# Fitting a minibinder to a helical face of a restriction endonuclease

This site asks a binder to cover scattered valine and leucine side chains that lie among amides, hydroxyls and charges. Burying the greasy patches also takes water away from their polar neighbors, which then need new partners. The target is a restriction endonuclease from Bacillaceae, possibly a single domain of it, and the binder is an 80-residue miniprotein. Every structure and outcome here is a computed prediction, with no laboratory measurement behind it.

Target sequence: MDIVRESRLKRSDINDIDEMSGNKFEEYLLVLLKGRGYKVKLTPKTGDYGADLILLTNNKKIVVQAKRYKKNVGVRAVQEIVSAQKYYKADECWVITNSFFTNQAIKLASSNHVRLINRSELIDWMIKYNKSA

Starting binder: MTLEEALERVLALAFENGAEVEKSENGYFVYIGGNAFFFFARFEEEDGEDEEEAEEDEAEYFAWMREFRRRLEEYRRARQ

Predicted starting complex, target first:
């Protein structure tokens, strides 16, 4: 991703996120998470096992699924990222969305130690990122 | 079909096809050629839960089961 494209993605707001394709949202999250101090890579299209991003920090590997949805994110996302965590042998697994999660997805994530980042937390990350840039 | 019946069917398909199954605290991992598929063991029911949302989550569980079956069939055909 070039510097010009990163600069434009950095200036995105939540309304821009709501209009992104899923692939563009993944690229946005890569920029955002790099700004939060992670080493970040997109997973390969070939051999993708339910994770969109891999984060590396402090000897930890984190697998992330990105869900750009109009509706609440349900239990399937949680099942997918737990499956991906096993495949990638990751220390943590996260689901990040521009939306919210169903009650069952929240309970399942809690039981399986999946971190959920919903619209409200994503907005907070975006605000802090823009202030620190 | 209930979620318990769906899980039982996943486990039966795994057994019938020689797929490795690993029990975890919260469900089962079923392996197809090194790819893991996690199936949680049950929903937690609560009073006052949105019925439409619950039905959508059940449908997502069944969709995950159908994806598992599709991947299993692909794996079987590739090895024939």

At the start, the binder's second and third strands lie against the target's Val82, Ser83 and Lys86. The following loop reaches the target's Gln104, Lys107 and Leu108, while the binder's second helix runs past Val75, Arg76 and Gln79 of the target. Each design makes one edit to the current lead, initially this starting binder, and is compared with it.

## 1. Position 64, second helix

Tyrosine in place of Trp64 is strongly disfavored by the calculation. The tryptophan rests against the target's Arg76, Gln79 and Glu80, whereas tyrosine touches and hydrogen-bonds to Gln79 alone, and the binder docks differently. In this sequence, the broader ring may help hold the helix in position.

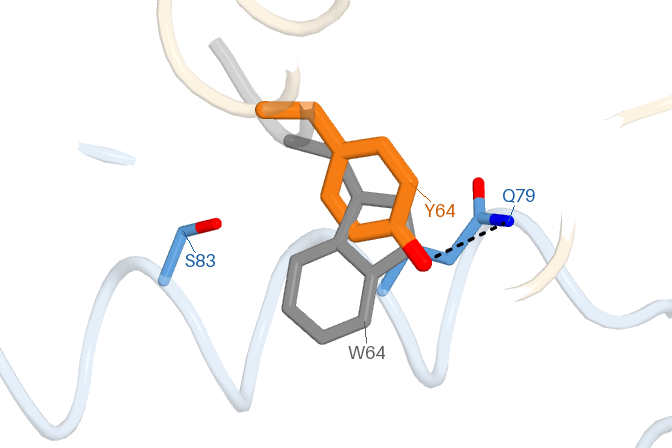
Tyrosine in place of Trp64 near the target's Gln79 and Ser83, with the old binder overlaid on the new pose (old side chain gray, new one orange, target residues blue). Here and below, any dashes link polar atoms that lie close in one sampled model; the text follows the consensus of the predictions, so the two can differ.

## 2. Position 38, third strand

With tyrosine in place of Phe38, the design is more likely to bind, by the model, and becomes the current lead. The ring still lies against the target's Gln79, Val82 and Asn112, and the backbone still bonds to Ser83. New hydrogen bonds form to Asn112, presumably through the hydroxyl, and from the backbone to Gln79.

Satisfying an amide at the edge of a greasy patch seems to outweigh the losses: the binder's Tyr31 and Asn35 leave the target's Lys86 and Tyr49, respectively, and its Phe40 gives up a backbone bond to Gln79.

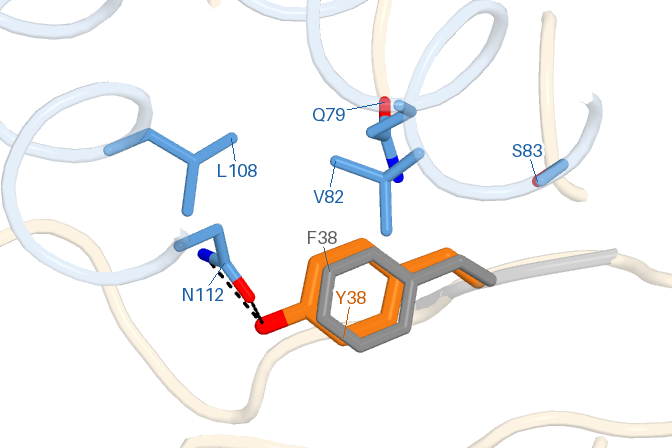
Tyrosine in place of Phe38, with the target's Gln79, Val82, Ser83, Leu108 and Asn112.

## 3. Position 61, second helix

Serine in place of Tyr61 is predicted to be very harmful. In the current lead this tyrosine only grazes the target's Val75 and Gln79. Serine makes no lasting contact, and the pose changes. So little direct contact is lost that the ring may matter chiefly as support for the binder's own structure.

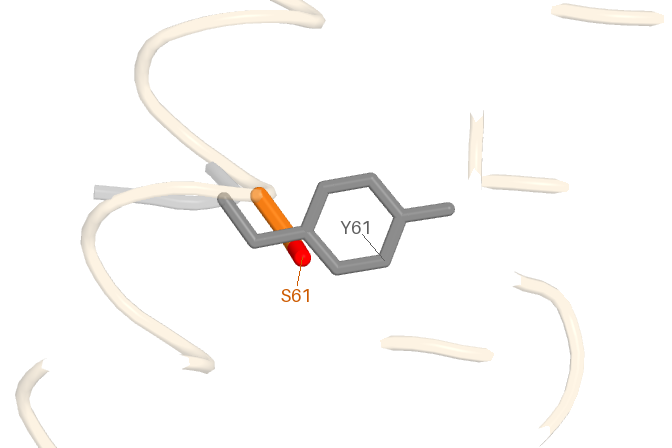
Serine in place of Tyr61, with the old binder overlaid on the new pose and no target residue close enough to draw.

## 4. Position 37, third strand

Putting valine in place of Phe37 makes the design far less likely to bind, by the model. Phenylalanine just brushes the target's Ser83, valine has no stable partner, and the binder settles into another pose. Side chains alternate sides along a strand, so Phe37 may face away from Tyr38 and brace the binder's core.

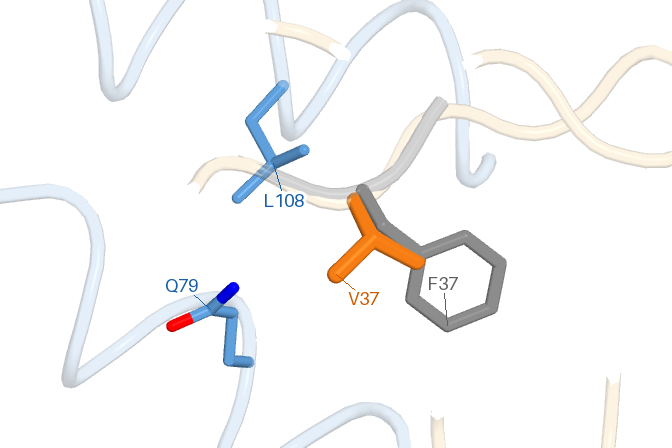
Valine in place of Phe37 near the target's Gln79 and Leu108, with the old binder overlaid on the new pose.

## 5. Position 64, second helix

Tyrosine in place of Trp64, now alongside Tyr38, is again strongly disfavored by the calculation. Contact with the target's Arg76 and Glu80 disappears, leaving packing and a hydrogen bond to Gln79 in an altered pose. Tyr38 apparently does not suffice to keep the original arrangement.

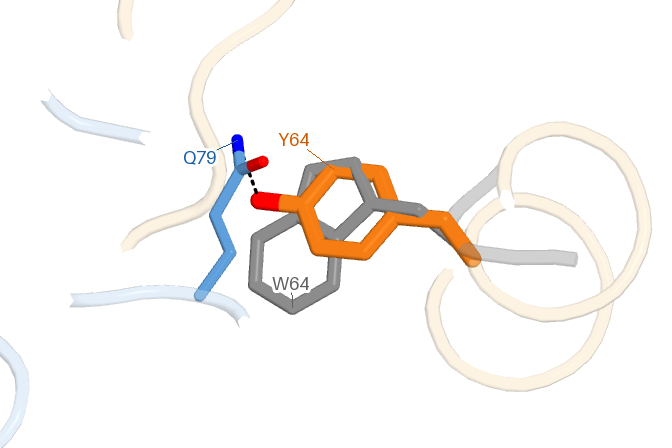
Tyrosine in place of Trp64 beside the target's Gln79, with the old binder overlaid on the new pose.

## 6. Position 40, loop

Tyrosine in place of Phe40 is predicted to be harmful. Either ring sits against the target's Val75, Gln79 and Leu108. The variant adds a backbone bond to Gln79 and a few contacts elsewhere, but the binder's Phe43 comes away from the target's Val75 and Gln104. The hydroxyl finds no evident partner on the target and may disturb this largely nonpolar cluster.

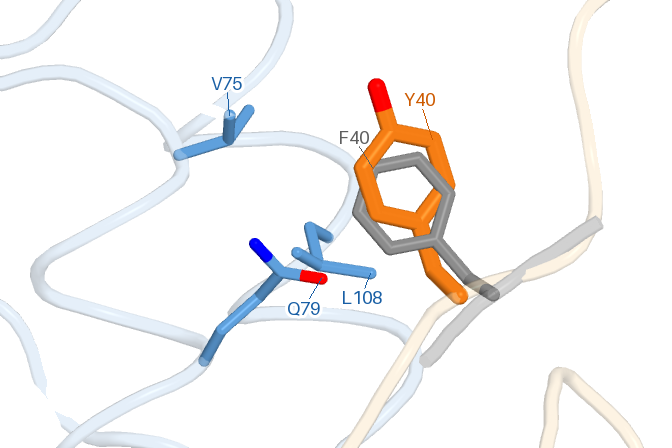
Tyrosine in place of Phe40, with the target's Val75, Gln79 and Leu108.

## 7. Position 38, third strand

The design with aspartate in place of Tyr38 is much less likely to bind, by the model. No reliable pose emerges, so its contacts cannot be read. A short, charged side chain is probably a poor substitute for a ring covering the target's Gln79, Val82 and Asn112, since burying a carboxylate beside valine is costly.

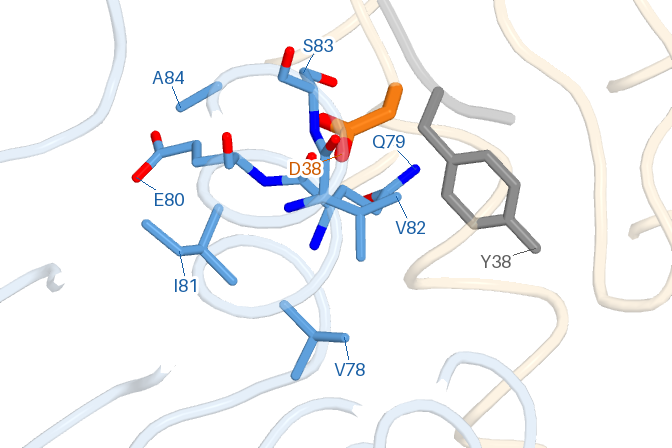
Aspartate in place of Tyr38, overlaid on the earlier design's pose near target residues including Gln79, Val82 and Ser83.

## 8. Position 29, second strand

Leucine in place of Phe29 is disfavored by the calculation. Phenylalanine spans the target's Val82 and Lys86, while leucine reaches only the lysine. The salt bridge from the binder's Glu22 to that lysine also goes, and small packing gains elsewhere do not compensate. The flat ring may both cover the valine and steady the flexible lysine.

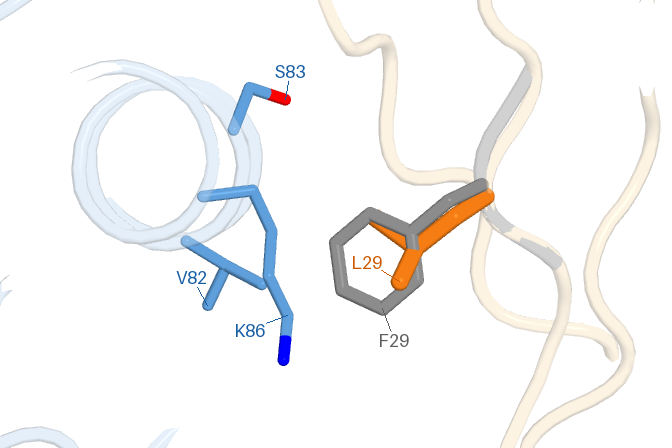
Leucine in place of Phe29, with the target's Val82, Ser83 and Lys86.

## 9. Position 38, third strand

Leucine in place of Tyr38 is predicted to be severely harmful. The packing and hydrogen bonds around the target's Gln79, Val82 and Asn112 give way to a faint contact with Ser83. Hydrophobicity alone seems insufficient here: taken together, the variants suggest a need for an aromatic ring, preferably with a hydroxyl.

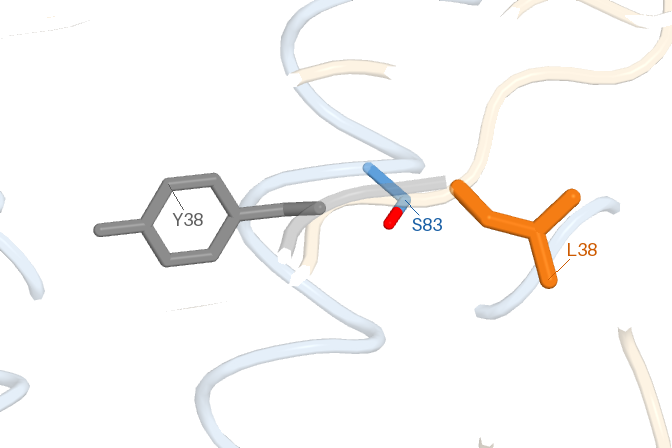
Leucine in place of Tyr38 near the target's Ser83, with the old binder overlaid on the new pose.

## 10. Position 37, third strand

With threonine in place of Phe37, the design is less likely to bind, by the model. Where phenylalanine skimmed the target's Ser83, threonine leans on Lys86, which the binder's Ala36 now leaves. The binder's Tyr38 loses the target's Gln79, and its Phe39 moves onto Gln79, Val82 and Ser83. The strand appears to slip, consistent with a supporting role for Phe37 that neither smaller residue fills.

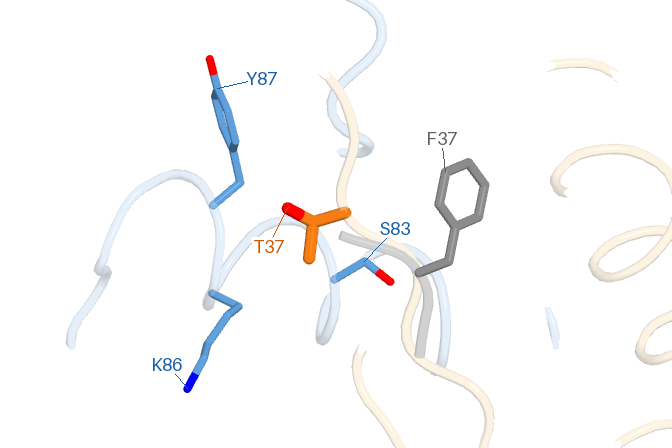
Threonine in place of Phe37 near the target's Ser83, Lys86 and Tyr87, with the old binder overlaid on the new pose.

## 11. Position 36, third strand

Proline in place of Ala36 is favored by the calculation and carries forward, with Tyr38, in the current lead. Alanine touches the target's Ser83 and Lys86 and bonds to Ser83 through its backbone. Proline gives up the serine but nestles against Lys86 and Tyr87.

Farther off, the binder's Glu45 gains a backbone bond to the target's Lys107, and its Glu60 engages the target's Gly74 and Val75 backbone. Proline often packs well on aromatic rings, and its rigidity may also help position the strand.

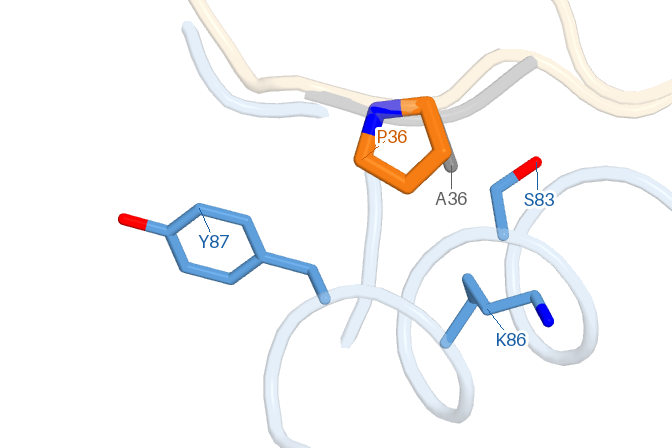
Proline in place of Ala36, with the target's Ser83, Lys86 and Tyr87.

## 12. Position 64, second helix

On this background, tyrosine in place of Trp64 is predicted to be harmless, with no clear gain, so the current lead keeps tryptophan. Tyrosine retains the target's Arg76, Gln79 and Glu80, loses Tyr49 and hydrogen-bonds to Ser83. The binder's Pro36 also reaches that serine, but its Glu45 loses the bond to Lys107 and its Glu67 approaches the target's like-charged Asp48. Pro36 is the only sequence difference from design 5, so it may steady the pose enough to tolerate the smaller ring.

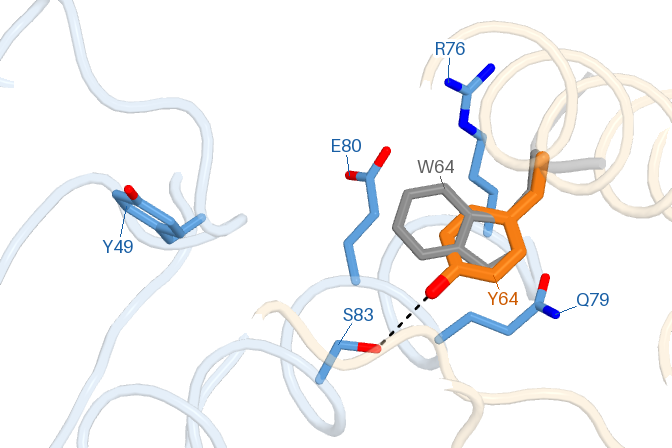
Tyrosine in place of Trp64, with the target's Tyr49, Arg76, Gln79, Glu80 and Ser83.

## 13. Position 42, loop

The edit placing serine in place of Arg42 is heavily disfavored by the calculation. Neither residue holds a steady contact with the target, though the binder's nearby Glu45 loses its backbone bond to the target's Lys107. That hardly explains so large an effect. Arginine may help organize this acidic loop from within.

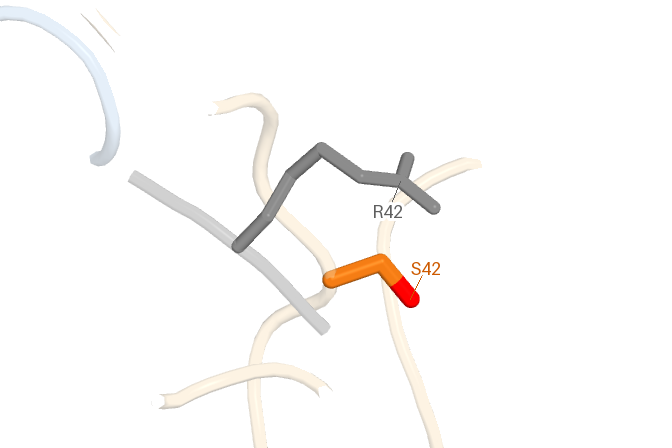
Serine in place of Arg42, with the old binder overlaid on the new pose and no target residue close enough to draw.

## 14. Position 43, loop

Leucine in place of Phe43 leaves the design far less likely to bind, by the model. Phenylalanine bridges the target's Val75 and Gln104, but leucine keeps only the valine. The binder's Phe39 also displaces Tyr38 from the target's Gln79 and Val82, suggesting that the loop's ring helps keep the preceding strand aligned.

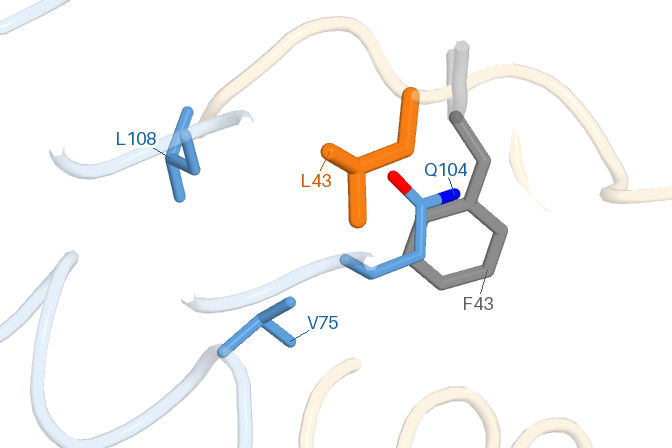
Leucine in place of Phe43, with the target's Val75, Gln104 and Leu108.

## 15. Position 4, first helix

Alanine in place of Glu4 is predicted to be very harmful. Neither side chain engages the target, yet the binder's Phe39 again takes over the target's Gln79 and Val82 from Tyr38, and its Phe37 gains a backbone bond to Ser83. The contacts do not reveal why this edit should shift the strand.

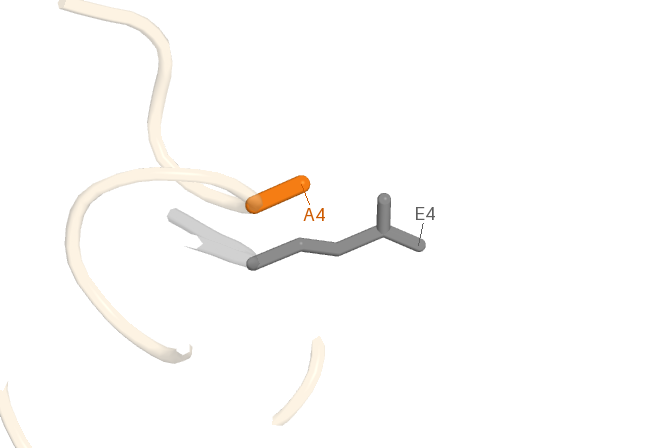
Alanine in place of Glu4, with no target residue close enough to draw.

## 16. Position 40, loop

A design carrying leucine in place of Phe40 is strongly disfavored by the calculation. The ring's fit against the target's Val75, Gln79 and Leu108 shrinks to a glancing touch on Gln79. Backbone bonds from the binder's Tyr38 to Gln79 and Glu45 to Lys107 vanish too. Given the tyrosine result, this spot seems to prefer a flat ring without a polar tip.

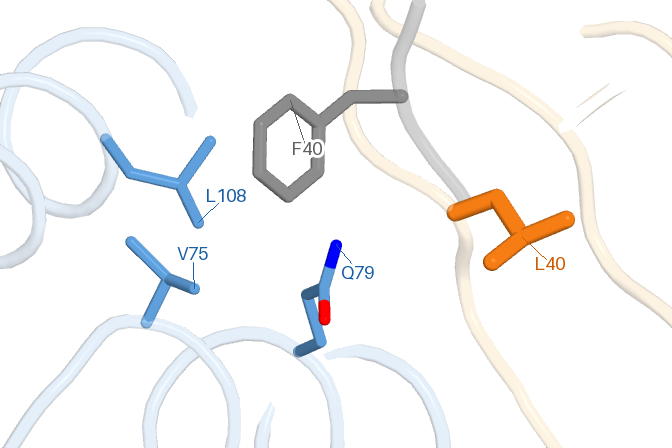
Leucine in place of Phe40, with the target's Val75, Gln79 and Leu108.

## 17. Position 63, second helix

With tryptophan in place of Ala63, the design is much less likely to bind, by the model. Alanine scarcely reaches the target's Arg76, and tryptophan does lie against it. However, the binder's Tyr38 and Glu45 lose their backbone bonds to the target's Gln79 and Lys107. The added bulk may nudge the binder off its seat.

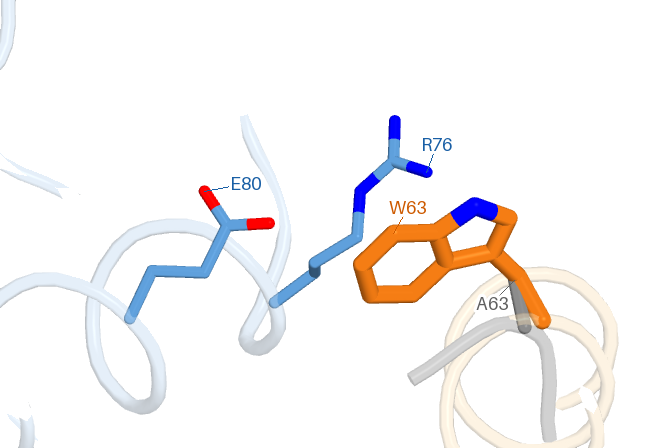
Tryptophan in place of Ala63, with the target's Arg76 and Glu80.

## 18. Position 45, loop

Proline in place of Glu45 is predicted to be harmful. The backbone bond to the target's Lys107 is replaced by a marginal contact with Gln104. Despite small gains elsewhere, the binder's Tyr38 stops packing on Gln79, and its Glu60 loses contacts with the target's Gly74 and Val75. Proline's restricted backbone probably cannot take the shape this loop needs.

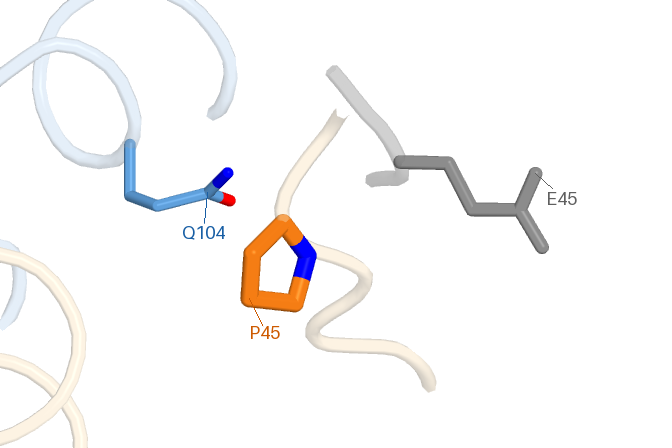
Proline in place of Glu45, beside the target's Gln104.

## 19. Position 39, third strand

Tyrosine in place of Phe39 is sharply disfavored by the calculation. Phenylalanine only skims the target's Gln79, whereas tyrosine packs on Val82, Ser83 and Asn112 and hydrogen-bonds to the last two. These gains come as the binder's Tyr38 loses Gln79 and Val82, while its Phe37 and Ala41 form new backbone bonds. The new tyrosine seems to compete for its neighbor's site, pulling the strand out of register.

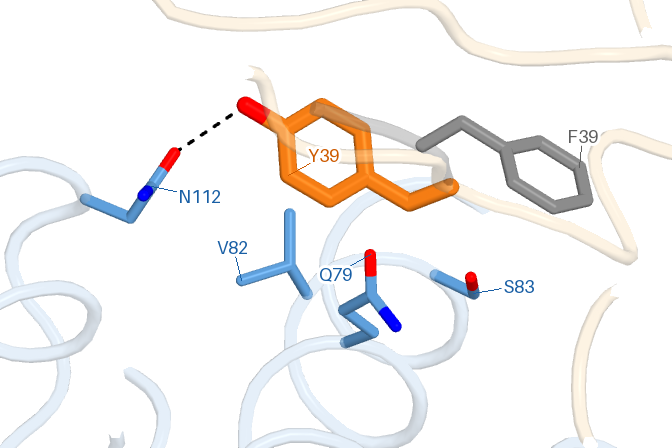
Tyrosine in place of Phe39 near the target's Gln79, Val82, Ser83 and Asn112, with the old binder overlaid on the new pose.

## The resulting binder and its site

The best overall is design 11, with tyrosine in place of Phe38 and proline in place of Ala36. It is far more likely to bind than the starting binder, by the model, and its interface is predicted with confidence.

Final binder: MTLEEALERVLALAFENGAEVEKSENGYFVYIGGNPFYFFARFEEEDGEDEEEAEEDEAEYFAWMREFRRRLEEYRRARQ

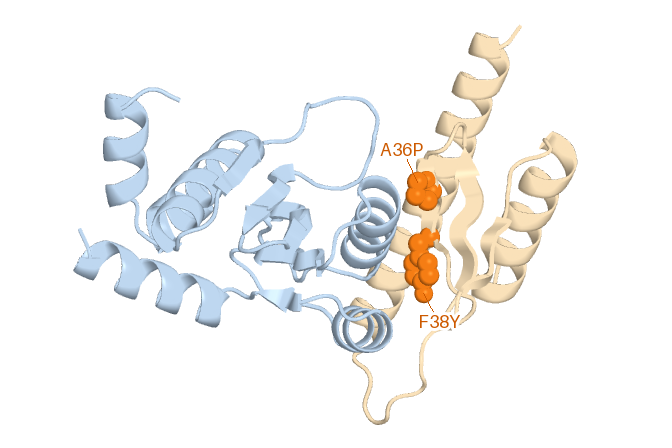
The whole final complex, with the target pale blue, the binder pale orange and the changed side chains, Pro36 and Tyr38, as orange spheres.

The predictions favor aromatic rings across the center of this site. Binder position 38 does best with tyrosine, covering the target's Val82 and bonding to Asn112. Phenylalanine is preferred at 40, against the target's Val75 and Leu108; at 43, between Val75 and Gln104; and at 29, across Val82 and Lys86. Proline suits position 36, beside the target's Tyr87. Tryptophan is the safer choice at 64, over the target's Arg76, Gln79 and Glu80, with tyrosine tolerated only alongside Pro36.

Around the rim, the modelled binder pairs Glu22, Glu46 and Glu56 with the target's Lys86, Lys107 and Lys71, and Arg71 with the target's Asp48. Its Asp57 and Glu60 accept hydrogen bonds from the target's backbone around Val75. None of these binder residues is edited, so their individual worth is untested.

The calculations argue against leucine for the contacting rings at binder positions 29, 38, 40 and 43, aspartate at 38, an added hydroxyl at 39 or 40, tryptophan at 63 and proline at 45. They also favor keeping Glu4, Phe37, Arg42 and Tyr61, although these touch the target little or not at all. Across these designs, a new contact tends to be favored only when the third strand and its loop stay seated.